The site on this target sets a mixed problem. A small greasy patch lies among charged side chains of both signs, and some of the surface beside it is nearly flat because its residues are so small. A binder has to bury oily groups without crowding that flat stretch, and it has to meet each charge with its opposite. The target is an HTH merR-type domain-containing protein from Azospirillum, and the binder is a 65-residue minibinder. Every structure here is a model, and every outcome is a computed change in binding that nobody has measured.

Target sequence: MDPTQTFTAGQVEDLTGLSSETLRVWRRRGFIPPNPGGGWARYTFSSVVLIGVLQDLTANHRLDVSEAHDKFVRGAGGIYIREAADAALNGQPDMWVAVLTGDVDEHDGRAWTVTTTDNPATIFTGMQSPRSVVAVNVGDVARKVLARIERVEGSDDDDAE

Starting binder sequence: MSYQGFDPKANDFFAMLFTYLQSGGDEKYAPPKEELKEYLKSLSETQLENFKDMVKRMKKLVKKQ

Predicted starting complex, target first:
Amino acid sequence: MDPTQTFTAGQVEDLTGLSSETLRVWRRRGFIPPNPGGGWARYTFSSVVLIGVLQDLTANHRLDVSEAHDKFVRGAGGIYIREAADAALNGQPDMWVAVLTGDVDEHDGRAWTVTTTDNPATIFTGMQSPRSVVAVNVGDVARKVLARIERVEGSDDDDAE
Amino acid sequence: MSYQGFDPKANDFFAMLFTYLQSGGDEKYAPPKEELKEYLKSLSETQLENFKDMVKRMKKLVKKQ
Repeated sequence: MDPTQTFTAGQVEDLTGLSSETLRVWRRRGFIPPNPGGGWARYTFSSVVLIGVLQDLTANHRLDVSEAHDKFVRGAGGIYIREAADAALNGQPDMWVAVLTGDVDEHDGRAWTVTTTDNPATIFTGMQSPRSVVAVNVGDVARKVLARIERVEGSDDDDAE
Repeated sequence: MSYQGFDPKANDFFAMLFTYLQSGGDEKYAPPKEELKEYLKSLSETQLENFKDMVKRMKKLVKKQ
């Protein structure tokens, strides 16, 4: 895959399963980070992976999209997701992104933190007292998107027959 | 704990900082300076190092565009 390749909203639907209508609504509500330099109709590979993570969190973990965005995308989580996507393009180990809740926060008792790891067992051995964890194997999301990029291109050729 | 976990307050600043960097340094997106300064003073030395590392990672991502 060309790492500079961009995708249309219709291609994002084929790659993630998120409907173009839902994607449009999420973008309007500010849950989909804008492309640098403008151009909302074009998505990078890392943007597609980020959308796939949001879809997984909302569809399979039943998180409200605003909460999934706030915890996994808006701050450091978005950086971690983009780095995980780059790692997958380079054949590196899967990176996980996790949100942990608990009674203890080293800053001022805040209820959650976001972290990343290539060894998800450390989420449980490195936390003092996690109450709950939501974790996504972002590397796996990225690999599945890559596999679909190849299938979508093949399906388009088949349909042209 | 030495893993790079960030709480909601750090993430509020990261959201503002990433937008600021993506805009090419447009001051209307800059985080409130005094609030950021006071937040950074509240951090342990390790937490401050992690915060600075995240800012460097943000700059790297913005340059890749």

In the starting model, binder helices 1 and 3 covered target Ala76, Ile79 and Tyr80. Binder Asp12 paired with target Arg74, binder Arg57 with target Glu83, and binder Lys64 with target Asp86. This design was the first reference.

Step 1 was the swap L43Y, in a binder loop. Once L43Y was adopted, the binder was predicted to bind the target more loosely, so the reference stayed. Neither Leu43 nor Tyr43 held a steady contact with the target, and binder Lys64 even gained one with target Asp86. The contacts do not explain the loss.

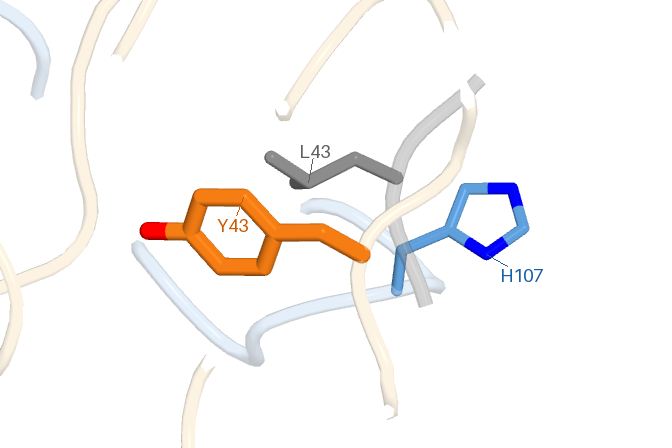
Close-up of L43Y near target His107, with the old side chain gray, the new one orange and the target's residues blue. Here and below, any dashes link polar atoms that lie close in one sampled model; a bond that most other predictions lack is treated as absent in the text.

Step 2 combined N11T+L61M+Q65P, in helix 1, helix 3 and the tail. Under these swaps the predicted affinity did not move appreciably, and the reference stayed. Asn11 had rested on target Gly75 and hydrogen-bonded to the backbone of Ala76; Thr11 gave up both and touched Trp112 instead. Met61 kept Leu61's contacts with target Ile79 and Arg82 and added Pro36, while residue 65 lost only a slight touch on Pro36. Gains and losses may have cancelled, but the trio cannot be separated.

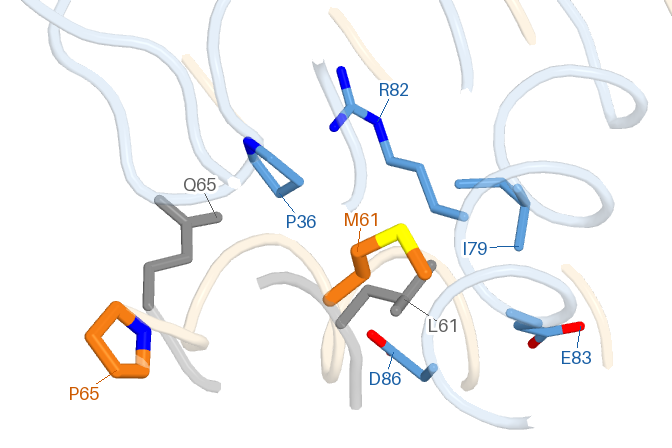
Close-up of L61M and Q65P, with target Pro36, Ile79, Arg82, Glu83 and Asp86.

Step 3 combined F14M+A15G in helix 1 with R57G in helix 3. The variant's predicted affinity decreased by a large margin, and the reference stayed. Phe14 had covered target Gly75 and Ala76, Ala15 had lain against Arg74, and Arg57 had paired with Glu83. The model of the variant was too uncertain to read new contacts from. Losing the positive charge opposite Glu83 probably hurt, though no swap can be blamed alone.

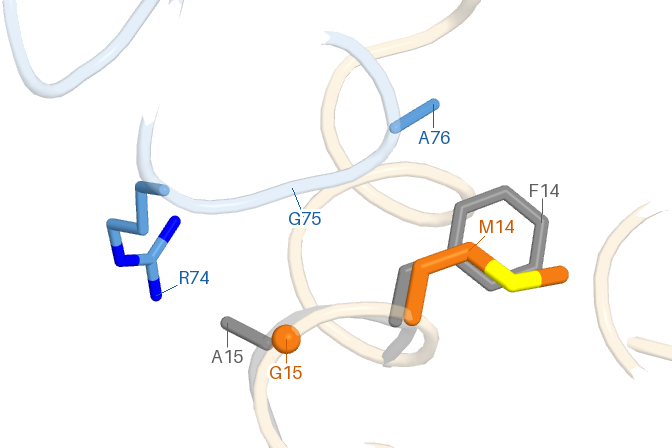
Close-up of F14M and A15G, the variant laid onto the earlier design's pose, with target Arg74, Gly75 and Ala76.

Step 4 was G5E, in the loop ahead of helix 1. Scoring of G5E against the target placed it above the reference, as a prediction, and it was carried forward as the new one. The contacts changed little: Gly5 had grazed target Val114, and Glu5 grazed Thr113. The swap was made alone, so the predicted gain belongs to it, but the contacts do not show where it came from.

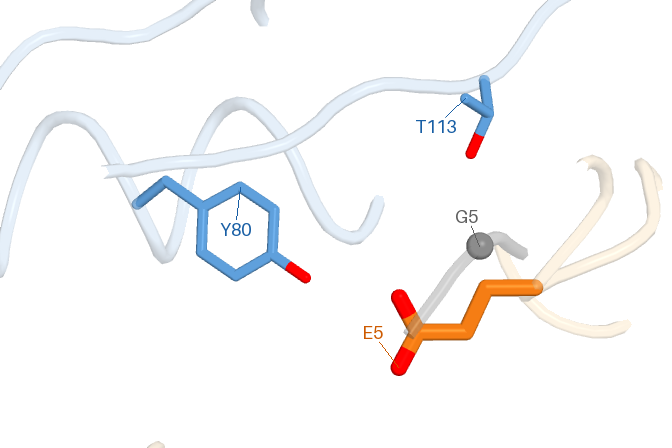
Close-up of G5E, the old binder laid onto the new pose, with target Tyr80 and Thr113.

Step 5 combined F6Y+D7S, neighbors in that same loop. Adding the pair was expected to make binding much weaker, and the reference stayed. Tyr6 still lay against target Ala76, as Phe6 had, and residue 7 had no steady contact before or after. One possible reason is that Tyr6 brought a polar hydroxyl to a greasy contact, but the contacts do not settle it, nor do they separate the two swaps.

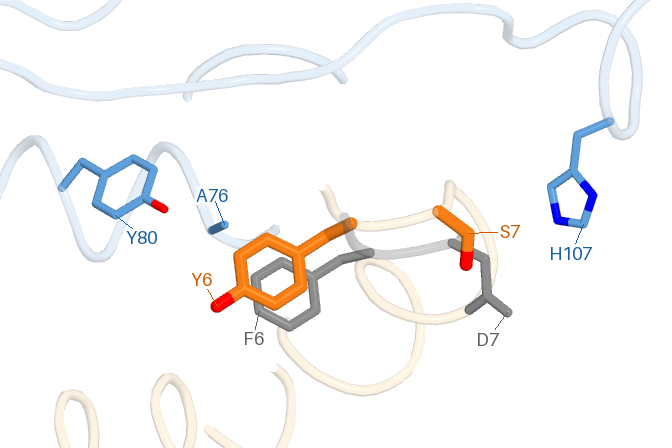
Close-up of F6Y and D7S, with target Ala76, Tyr80 and His107.

Step 6 combined R57E+L61H, both in helix 3. Once the pair was adopted, the binder was predicted to bind far more loosely, and the reference stayed. Arg57 had touched target Tyr80 and paired with Glu83, while Leu61 had covered Ile79, Arg82 and Glu83. Neither new residue held a steady contact, and the binder settled in a different pose. Glu57 would have faced Glu83 with a like charge, which probably contributed.

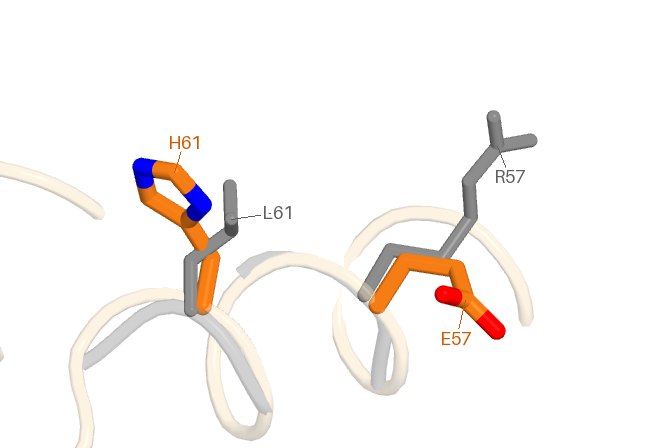
Close-up of R57E and L61H, the old binder laid onto the new pose, where no target residue is near enough to be drawn.

Step 7 combined M1L, at the start of the chain, with F18Q in helix 1. Under M1L+F18Q the predicted affinity moved downward, and the reference stayed. Phe18 had been held against target Ile79 and Arg82; Gln18 only grazed Ile79. Residue 1 lost a slight touch on Gln128, the pose shifted, and binder Ser23 came away from Pro36. A polar glutamine is likely a poor partner for greasy Ile79, though M1L was not tested apart from it.

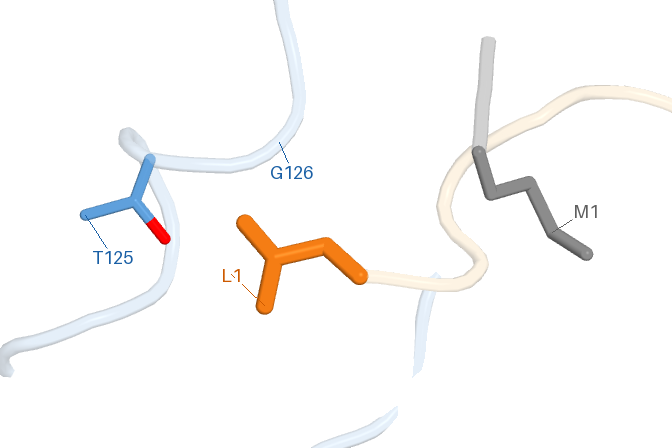
Close-up of M1L, the old binder laid onto the new pose, with target Thr125 and Gly126.

Step 8 was F18Y, at that same helix 1 position. The variant's predicted affinity was maintained, near enough, and the reference stayed. Tyr18 kept both of Phe18's contacts, with target Ile79 and Arg82. The likely reason is that the aromatic ring was preserved.

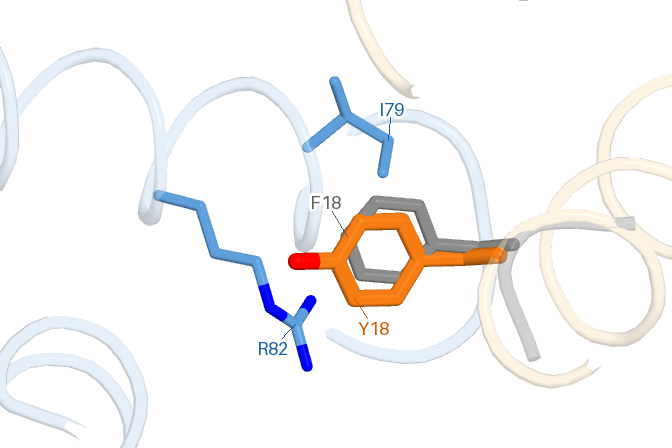
Close-up of F18Y, with target Ile79 and Arg82.

Step 9 combined E5M+D7S in the first loop with K60E in helix 3. Scoring of the trio placed it below the reference, as a prediction, and the reference stayed. Met5 gained contacts with target Val104 and Thr113, and binder Tyr3 gained a hydrogen bond to the backbone of Ile123 and a contact with Gly126. Residues 7 and 60 had no steady contact either way. The extra contacts did not bring a better prediction, and nothing in them explains why.

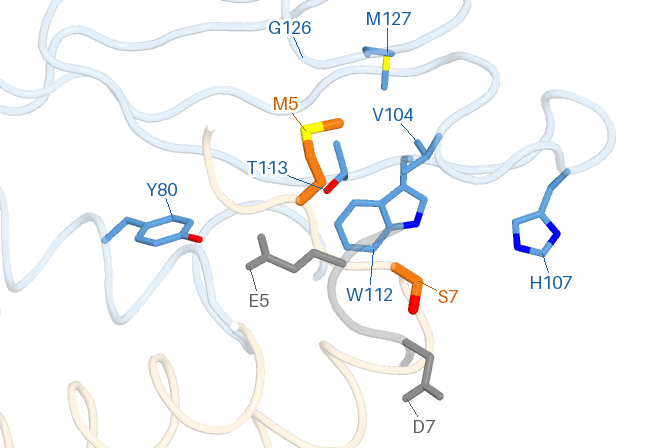
Close-up of E5M and D7S, with target Tyr80, Val104, His107, Trp112, Thr113, Gly126 and Met127.

Step 10 combined Y3R in the first loop, N11D in helix 1 and Q47E in helix 3. Adding the three was expected to make binding tighter, and they were carried forward together into a new reference. Asp11 kept Asn11's contact with target Gly75 and its hydrogen bond to the backbone of Ala76, and added a salt bridge with Arg110. Arg3 gave up Tyr3's contacts with Leu100 and Gln128, while residue 47 touched nothing before or after. The new pairing of opposite charges is the likeliest source of the gain, but this step did not isolate it.

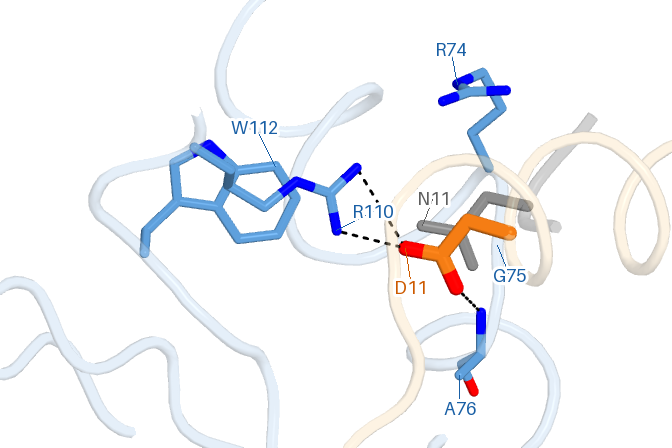
Close-up of N11D, with target Arg74, Gly75, Ala76, Arg110 and Trp112.

Step 11 was M58F, in helix 3. Once M58F was adopted, the binder was predicted to bind far more loosely, and the reference stayed. Phe58 still lay against target Ile79, as Met58 had. Elsewhere, binder Gln22, Ser23 and Tyr29 all lost their hold on Pro36. A bulky, stiff ring in place of a flexible chain may have disturbed the fit.

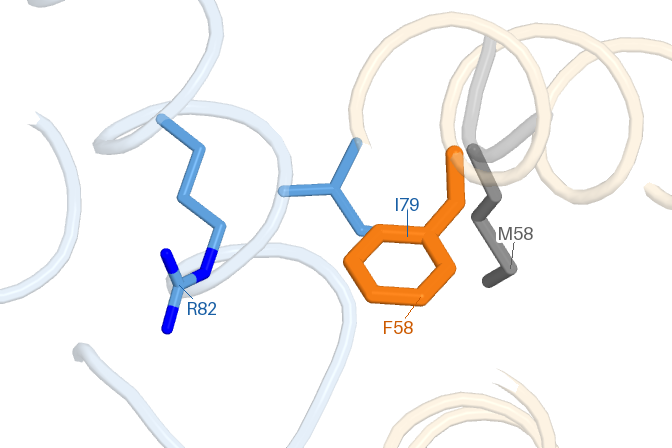
Close-up of M58F, with target Ile79 and Arg82.

Step 12 was D11N, in helix 1. Under D11N the predicted affinity moved downward, and the reference stayed. Asn11 kept the contact with target Gly75 and the hydrogen bond to the backbone of Ala76, but lost the salt bridge with Arg110. Binder Arg57 also lost its packing against Glu83. As the swap was made alone, it supports the inference that a negative charge at position 11 helps.

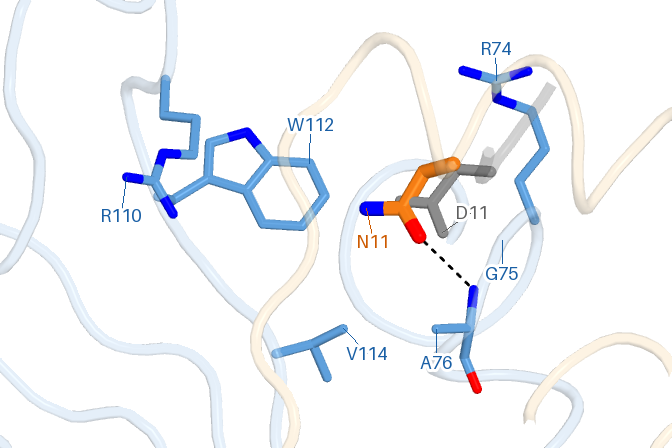
Close-up of D11N, with target Arg74, Gly75, Ala76, Arg110, Trp112 and Val114.

Step 13 combined Q4E+D7G, both in the first loop. The variant's predicted affinity increased, and both swaps were carried forward into a new reference. Gln4 had no steady contact, whereas Glu4 formed a hydrogen bond with target Tyr80. Asp7 had grazed Asp108 and Arg110; Gly7 grazed His107 and Arg110. The new hydrogen bond is a plausible cause, though the two swaps were not separated.

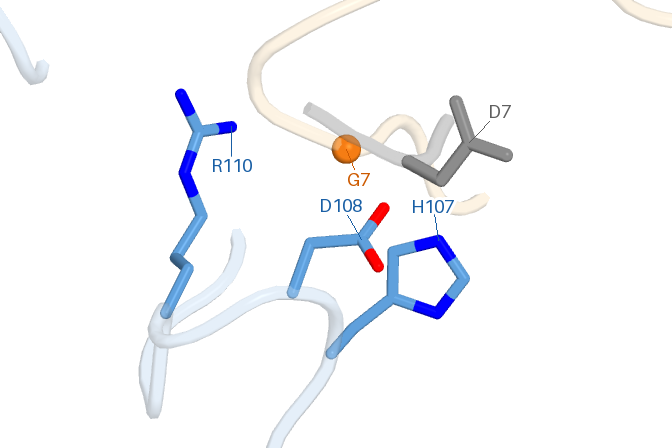
Close-up of D7G, with target His107, Asp108 and Arg110.

Step 14 combined F6W in the first loop with F14W+A15H in helix 1. Scoring of the trio placed it far below the reference, as a prediction, and the reference stayed. Trp6 lost Phe6's contact with target Ala76 but kept the hydrogen bond from its backbone to Arg110. Trp14 kept Gly75 and lost Ala76, while His15 stayed on Arg74. Asp11 also lost its hydrogen bond to the backbone of Ala76. The larger side chains were probably too big for this surface, though which one did most harm is unknown.

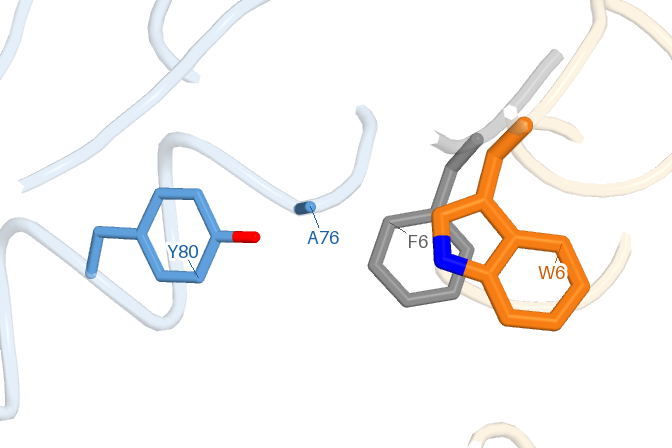
Close-up of F6W, with target Ala76 and Tyr80.

Step 15 was M58W, in helix 3. Adding it was expected to make binding much weaker, and the reference stayed. Met58's contact with target Ile79 disappeared, and Trp58 only grazed Arg82. The size of the new side chain is the likely problem.

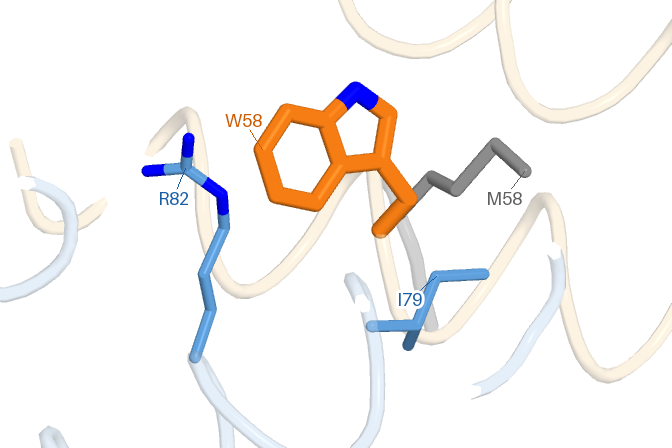
Close-up of M58W, with target Ile79 and Arg82.

Step 16 combined P8W, at the start of helix 1, with M58Y in helix 3. Once both were adopted, the binder was predicted to bind far more loosely, and the reference stayed. Pro8 had rested on target Asp108 and Arg110; Trp8 moved onto Ile79, where Met58 had been. Tyr58 only grazed Val104 and Asp105, and the whole pose changed. Two bulky replacements probably could not fit the old arrangement, but their effects cannot be told apart.

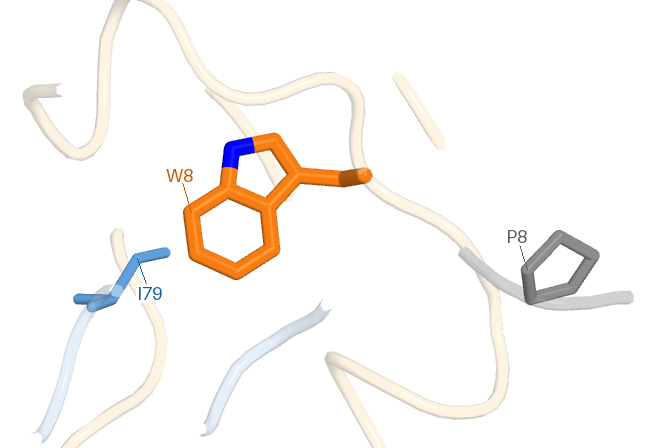
Close-up of P8W, the old binder laid onto the new pose, with target Ile79.

The best design overall was therefore the reference set at step 13, which carries Y3R+Q4E+G5E+D7G+N11D+Q47E. It was predicted to bind far more tightly than the starting design, through an interface modelled with confidence. In it, Arg3 also forms a salt bridge with target Asp103.

Best binder sequence: MSREEFGPKADDFFAMLFTYLQSGGDEKYAPPKEELKEYLKSLSETELENFKDMVKRMKKLVKKQ

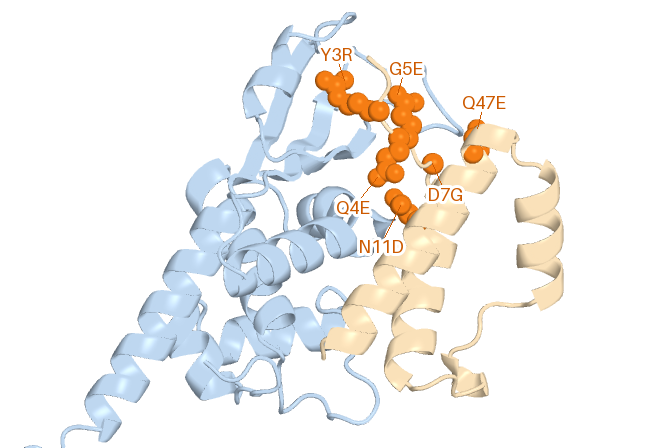
The whole complex, target pale blue and binder pale orange, with the side chains that differ from the start as orange spheres.

For this target, the predictions favor a greasy core with matched charges around it. Position 58 wants a flexible, oily methionine against Ile79: phenylalanine and tryptophan each did far worse alone, and tyrosine did so beside P8W. Position 18 wants an aromatic ring, either phenylalanine or tyrosine. Phenylalanine looks best at 6 and 14, and alanine at 15, beside Gly75, Ala76 and Arg74, although their replacements were tested only in groups.

Among the charges, aspartate at 11 facing Arg110 has the clearest support. Arginine at 57 facing Glu83 is well supported by its contacts, but both of its replacements came with other swaps. Glutamate at 5 helped alone, for reasons the contacts do not show; glutamate at 4 and glycine at 7 helped as a pair. What to avoid is extra bulk over the small residues, like charges facing each other, and polar groups set against Ile79. A longer list of contacts is not enough either, as step 9 showed.